Side-chain swaps in a nanobody against a phage protein

The target is a phage protein: MTETEVFKFEKIQSQIDGIYKEIGLLSRKSPNDAVNKFKLKFINQLLIDANGLLTEDYKPLQGFDSFDDDDLPTNSDVTMIFEQYLNCLEKLRSDNITTKDYEHGWFWIVDGEASSIKTIKPKKLNIK

The starting nanobody, numbered sequentially along its chain: QWQLVESGGGLVQAGGSLRLSCTASGFTASDFAWGWYRQTAGNEREWVAFILRSRIKFYADSVKGRFTISRDNAKNTVYLQMNSLKPEDTAVYYCAAIAFHPRNGGPDVELYWGQGTPVTVSS

Folding the sequences together gives this model.
């Protein structure tokens, strides 16, 4: 990955995780309610961005880009789709980070080399 | 206690059609999203189609225009209508029930699998 791709990746992963947590709370209260059209626009932009970051081997759903404007996905539908993307994004991150000799922590691999960009250790996921 | 039973697989000529069925027991089909996956020998399972709880449907690029997923909640059954079959569609087809389990601070998603139904498309 390039340095620009790493920063874009971190931003998008954080935004998807934030919406996933918010929609997860709504799914507990109102699982069958449709997301509003304002949230749907933002959700679709995040899905498009995630599909742009994920190469063929990392995409969870080959042929899915985003919901149609006229779709009315429920809170539980969005939660399910976002969990698939979060798992695949973490797999991509985990394959592109490493440790360095004589340094504490984990770092992104940029242009084939360990970089100065810090990150957390790989997460254990419920990969299905 | 719960069970997913796929049926409708078999041998078919290229250009032919099959309809796969997945009947759930111990589940209420309307509470789940549903999917079809397929697997060839030596490969990972490949996503084919989803039908969401809202009934929104998605298809893999390799099957768009040829396959249709549907759900009959009264029969607790999910279908995959497969038309214009190609030798490349030869695989074991698996039904998956996709559960939403709200948990502490966020939900977990879990897939429940059937046993699979083999489909062979001869040229």
């Amino acid at each position: 990955m390039t340095e620009t791709e790493v920063f874009k990746f971190e931003k998008i992963q954080s935004q998807i995780d934030g919406i996933y947590k918010e929609i997860g709370l709504l799914s507990r209260k109102s699982p069958n309610d449709a997301v509003n059209k304002f949230k749907l626009k933002f959700i679709n932009q995040l899905l498009i961005d995630a599909n742009g970051l994920l190469t063929e081997d990392y995409k969870p759903l080959q042929g899915f880009d985003s919901f149609d404007d006229d779709d009315l996905p429920t809170n539980s539908d969005v939660t399910m789709i976002f969990e698939q993307y979060l798992n695949c994004l973490e797999k991509l991150r985990s394959d592109n980070i490493t440790t360095k000799d004589y340094e504490h922590g984990w770092f992104w691999i940029v242009d084939g080399e360990a970089s100065s960009i810090k990150t957390i250790k790989p997460k254990k996921l419920n990969i299905k | 206690q719960w069970q997913l039973v796929e049926s409708g697989g078999g041998l078919v000529q290229a250009g032919g059609s099959l309809r796969l069925s997945c009947t759930a027991s111990g589940f209420t089909a309307s509470d789940f999203a549903w999917g079809w996956y397929r697997q060839t020998a030596g490969n990972e399972r490949e996503w084919v189609a989803f039908i969401l709880r809202s009934r929104i449907k998605f298809y893999a690029d390799s099957v768009k225009g040829r396959f249709t997923i549907s759900r009959d909640n009264a029969k607790n059954t999910v279908y995959l209508q497969m038309n214009s079959l190609k030798p490349e569609d030869t695989a074991v087809y698996y039904c998956a029930a996709i559960a939403f389990h709200p948990r502490n601070g966020g939900p977990d998603v879990e897939l429940y699998w059937g046993q699979g139904t083999p489909v062979t498309v001869s040229s």

All structures and outcomes here are computed predictions rather than measurements, and real binding may differ.

1. What happens if the nanobody takes two swaps, isoleucine 56 to aspartate and proline 107 to methionine? Predicted binding is far weaker, and the starting design remains the current lead. Ile56 in CDR2 rests against the target's Asp71 and Pro73, and Pro107 in CDR3 against its Tyr20, but the mutant cannot be placed reliably. Repulsion between the new aspartate and Asp71 is one possible cause.

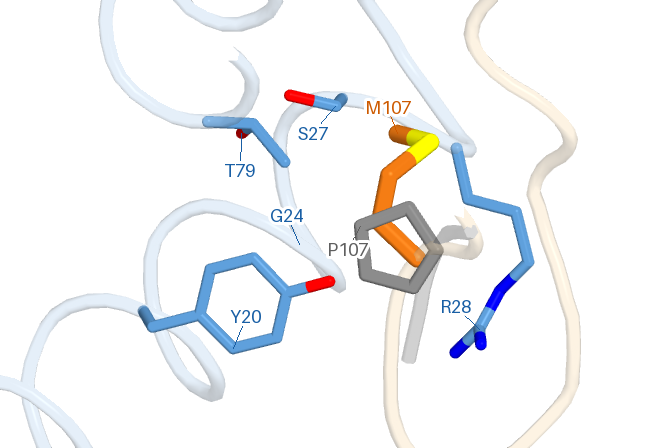
Proline 107 to methionine near target Tyr20, Ser27 and Arg28, with the old side chain gray, the new one orange and target residues blue. Each close-up shows one of several predicted models, with close polar atoms joined by dashes; the text follows the consensus of the predictions, so the two can differ.

2. How does valine 109 to phenylalanine, in CDR3, fare? Predicted affinity increases, and this mutant becomes the current lead. Valine touched the target's Met80 and Glu83. The ring keeps both and reaches Thr79 too, while the binder's Asp61 gains contact with target Gly63. Broader nonpolar packing apparently outweighs a lost backbone hydrogen bond to Glu83.

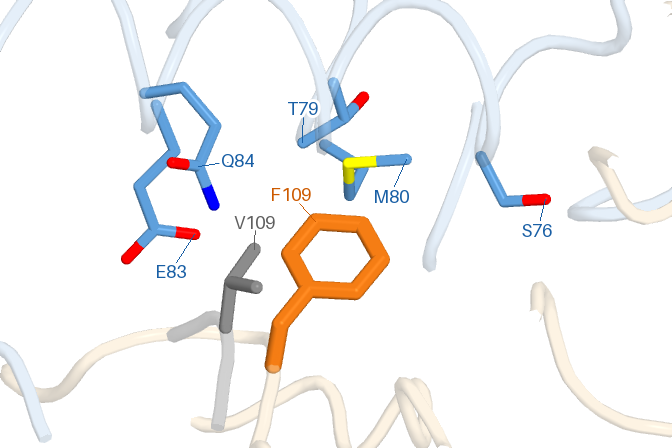
Valine 109 to phenylalanine, with target Thr79, Met80 and Glu83.

3. What about leucine 52 to phenylalanine with phenylalanine 58 to methionine, both in CDR2? The calculation disfavors the pair, so it is dropped. Position 52 extends from the target's Asp77 to its Phe67, Met80 and Ile81, while position 58 keeps target Phe64 but loses Ile81. The binder's Arg53 and Ser54 also lose their backbone hydrogen bonds to Asp77, suggesting that the added packing displaces the loop.

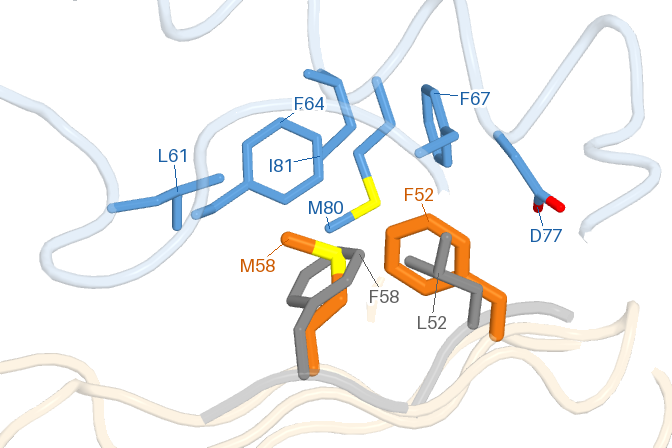
Leucine 52 to phenylalanine and phenylalanine 58 to methionine, with target Phe64, Phe67, Asp77 and Ile81.

4. What follows from phenylalanine 50 to isoleucine and arginine 53 to serine in CDR2? Predicted affinity is lower than the current lead's. Ile50 only grazes target Leu61, where the ring sat snugly. Ser53 hydrogen-bonds to target Asp77 but lacks arginine's bonds to the target's Asn32 and Ser76. Either loss of reach could be responsible.

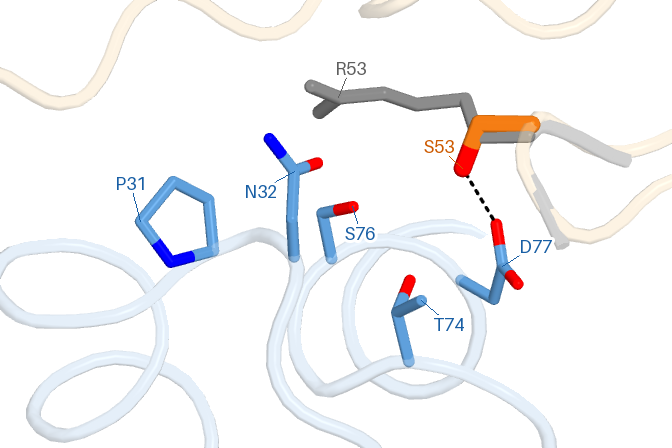
Arginine 53 to serine, with target Asn32, Ser76 and Asp77.

5. How do isoleucine 56 to threonine and tyrosine 59 to phenylalanine compare with the current lead? Predicted binding is much weaker, with no dependable model of the complex. Tyr59 in CDR2 only brushes the target's Gln62 and Gly63, whereas Ile56 nestles against its Phe67, Asp71 and Pro73. The smaller, more polar threonine is therefore the likelier cause, though it is not tested alone.

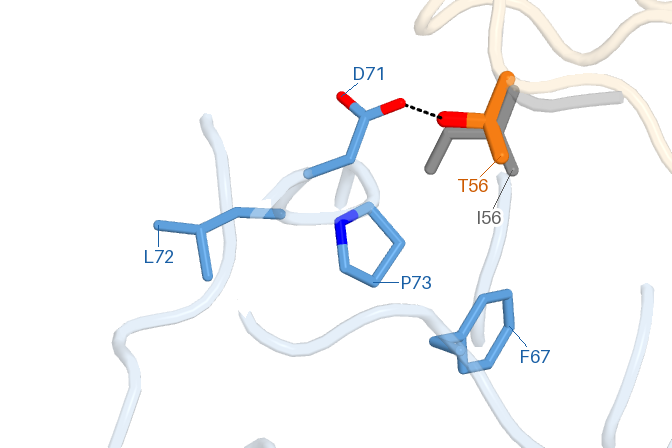
Isoleucine 56 to threonine, with target Phe67, Asp71 and Pro73.

6. What if arginine 53 goes to asparagine and phenylalanine 109 to glutamate? Predicted affinity decreases sharply, and the nanobody's placement becomes uncertain. Asparagine may be too short to bridge the target's Asn32 and Ser76. Glutamate would replace the ring on target Thr79 and Met80 with a negative charge close to Glu83.

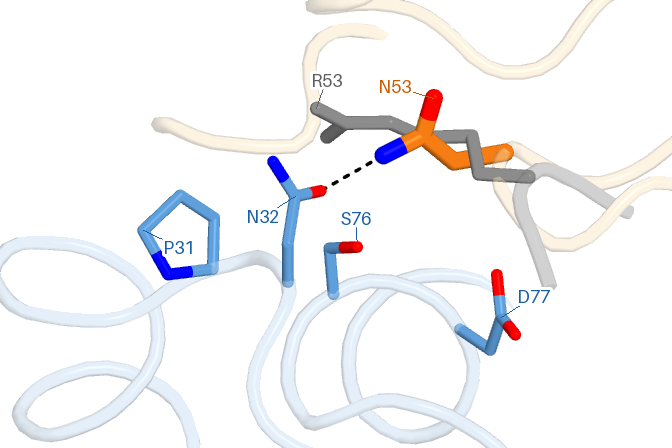
Arginine 53 to asparagine, with target Asn32, Ser76 and Asp77.

7. What does isoleucine 98 to glutamate do by itself? This CDR3 swap is strongly disfavored by the calculation, which finds no convincing bound arrangement. Ile98 lies against the target's Met80. A carboxylate there would probably give up water without gaining a polar partner.

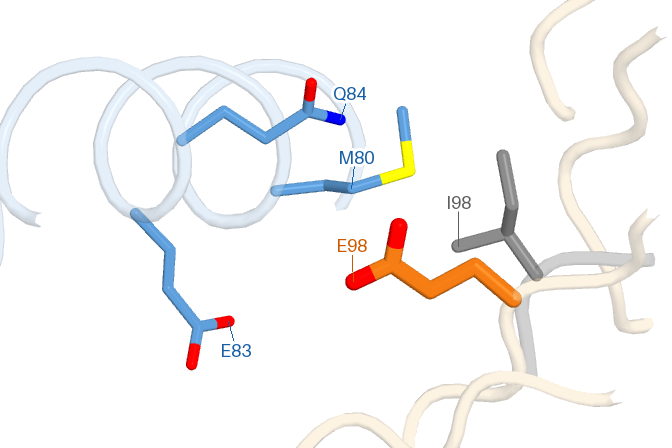
Isoleucine 98 to glutamate, with target Met80, Glu83 and Gln84.

8. Where do isoleucine 56 to valine and phenylalanine 109 to tyrosine leave the design? Predicted affinity is far lower, and the current lead stands. Valine removes a carbon from the contact with target Phe67, Asp71 and Pro73, and tyrosine adds a hydroxyl near target Thr79, Met80 and Glu83. Without a trustworthy structure, the contacts cannot explain why such modest changes cost so much.

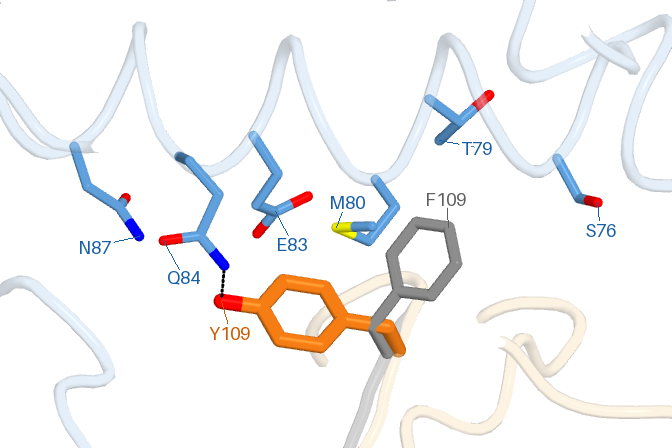
Phenylalanine 109 to tyrosine, with target Thr79, Met80 and Glu83.

9. What comes of proline 102 to valine and proline 107 to isoleucine in CDR3? Predicted binding is stronger, and both swaps join the current lead. Val102 touches target Arg28 as proline did. Position 107, which had come to rest on target Asn126, now meets Ser27, Arg28 and Thr79 on the target's helices, and the binder's Leu111 gains target Lys128. This packing may compensate for the lost backbone hydrogen bonds from binder Ser54 and Arg103 to target Asp77 and Arg28, respectively. Neither swap can be credited alone.

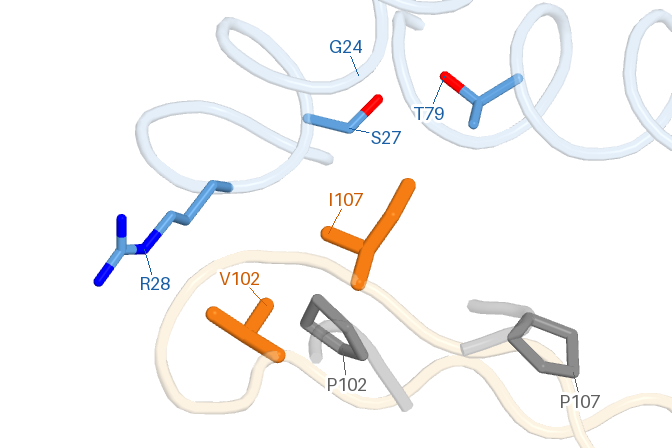
Proline 102 to valine and proline 107 to isoleucine near target Ser27, Arg28 and Thr79, with the earlier binder laid onto the mutant's pose.

10. How does a mutant with leucine 52 to tryptophan and phenylalanine 100 to leucine perform? Predicted affinity decreases greatly, and no reliable complex emerges. Tryptophan may crowd the spot where Leu52 meets target Asp77, in keeping with the earlier phenylalanine mutant there. In CDR3, leucine may cover the target's Ser27, Pro31 and Ser76 less fully than Phe100 does.

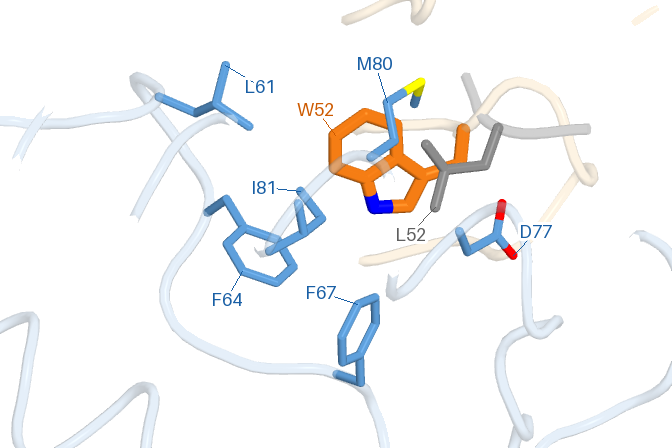
Leucine 52 to tryptophan, with target Phe67, Asp77, Met80 and Ile81.

11. What about arginine 53 to serine, now paired with glycine 106 to tryptophan? The calculation heavily disfavors this mutant and leaves its position unresolved. Serine presumably again forfeits the bonds to target Asn32 and Ser76. Gly106 in CDR3 only skims target Arg28, but a bulky replacement could clash or reshape the loop.

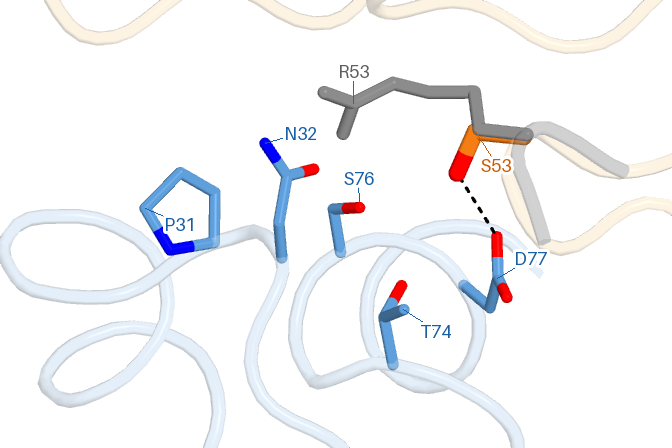
Arginine 53 to serine, with target Pro31, Asn32 and Ser76.

12. What is the effect of alanine 33 to tyrosine in CDR1 with aspartate 108 to serine in CDR3? Predicted affinity is higher, making this mutant the current lead. Alanine touched only target Met80. Tyrosine keeps that contact, leans on target Asp77, and hydrogen-bonds to the backbones and side chains of both Ser76 and Asp77. Its ring and hydroxyl seem well matched to this mixed surface. Position 108 has no persistent contact before or after, although removing its charge may contribute.

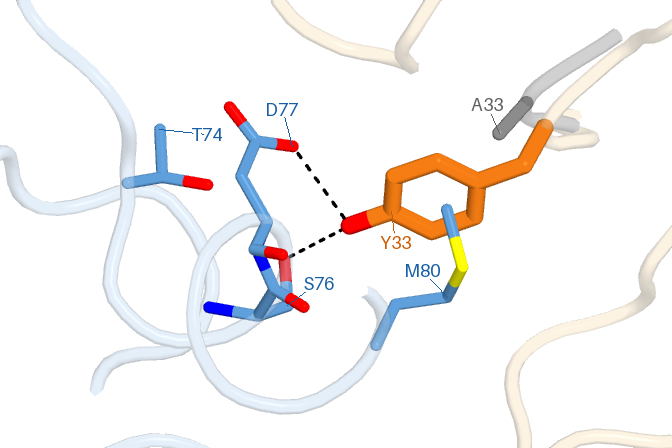
Alanine 33 to tyrosine, with target Ser76, Asp77 and Met80.

13. What if serine 54 goes to lysine and phenylalanine 109 to arginine? Predicted binding is far weaker, and the mutant has no well-defined placement. Despite the acidic target residues nearby, these long, charged side chains probably cannot replace Ser54's hydrogen bond to target Asp77 or Phe109's fit on target Thr79 and Met80.

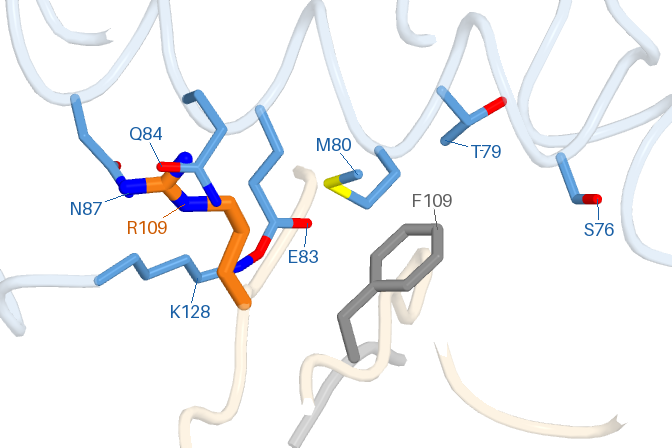
Phenylalanine 109 to arginine near target Thr79, Met80 and Glu83, with the mutant laid onto the earlier design's pose.

14. How does isoleucine 98 to leucine compare? Predicted affinity decreases, so isoleucine stays. Both side chains sit against target Met80, and the contacts do not explain the difference. Isoleucine's branching may simply fit better.

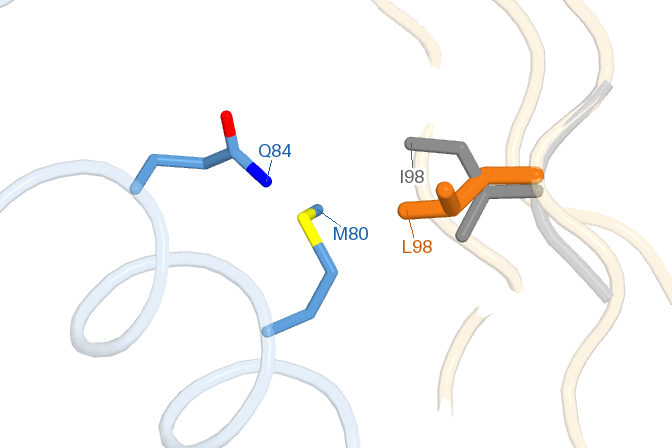
Isoleucine 98 to leucine, with target Met80 and Gln84.

15. What results from serine 54 to leucine and arginine 103 to aspartate? The pair is strongly disfavored by the calculation and is not kept. Leu54 loses serine's hydrogen bond to target Asp77 and scarcely reaches target Thr74. Arg103 again has a backbone hydrogen bond to target Arg28 in the current lead, but Asp103 makes no lasting contact. The binder's Leu111 also leaves target Lys128. The lost polar links plausibly contribute, though their shares cannot be separated.

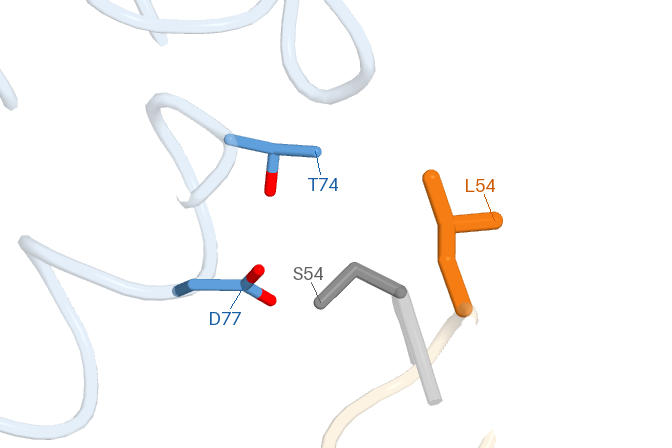
Serine 54 to leucine, with target Thr74 and Asp77.

The best design overall is mutant 12, with predicted binding far stronger than the starting nanobody's and a confidently modelled interface. It carries alanine 33 to tyrosine, proline 102 to valine, proline 107 to isoleucine, aspartate 108 to serine and valine 109 to phenylalanine.

Its sequence is: QWQLVESGGGLVQAGGSLRLSCTASGFTASDFYWGWYRQTAGNEREWVAFILRSRIKFYADSVKGRFTISRDNAKNTVYLQMNSLKPEDTAVYYCAAIAFHVRNGGISFELYWGQGTPVTVSS

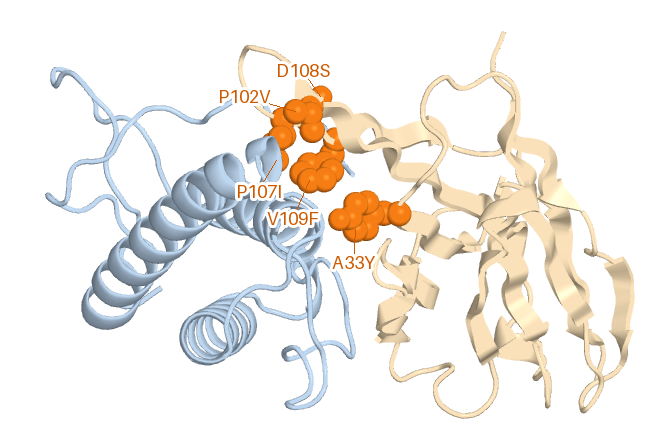
The whole final complex, with the target pale blue, the binder pale orange and side chains that differ from the start as orange spheres.

The predictions favor nonpolar cover for the target's Thr79 and Met80. The binder's Ile98 and Phe109 have the clearest support, each from swaps made alone. Its Phe100, Val102 and Ile107 extend that cover toward target Ser27 and Arg28, while its Trp47, Phe50, Ile56 and Phe58 line the target stretch from Leu61 to Pro73.

Around the target's Asn32, Ser76 and Asp77, they favor hydrogen-bonding side chains of suitable reach: tyrosine at binder position 33, a long arginine at 53 and a small serine at 54.

Designs are predicted to fare worse with charges at binder positions 56, 98 or 109, aromatic rings at 52, shorter residues at 53 or larger ones at 54, although most of this evidence comes from paired swaps. Even close substitutes for Ile56, Ile98 and Phe109 appear in disfavored mutants, so shape seems to matter as well as chemical class.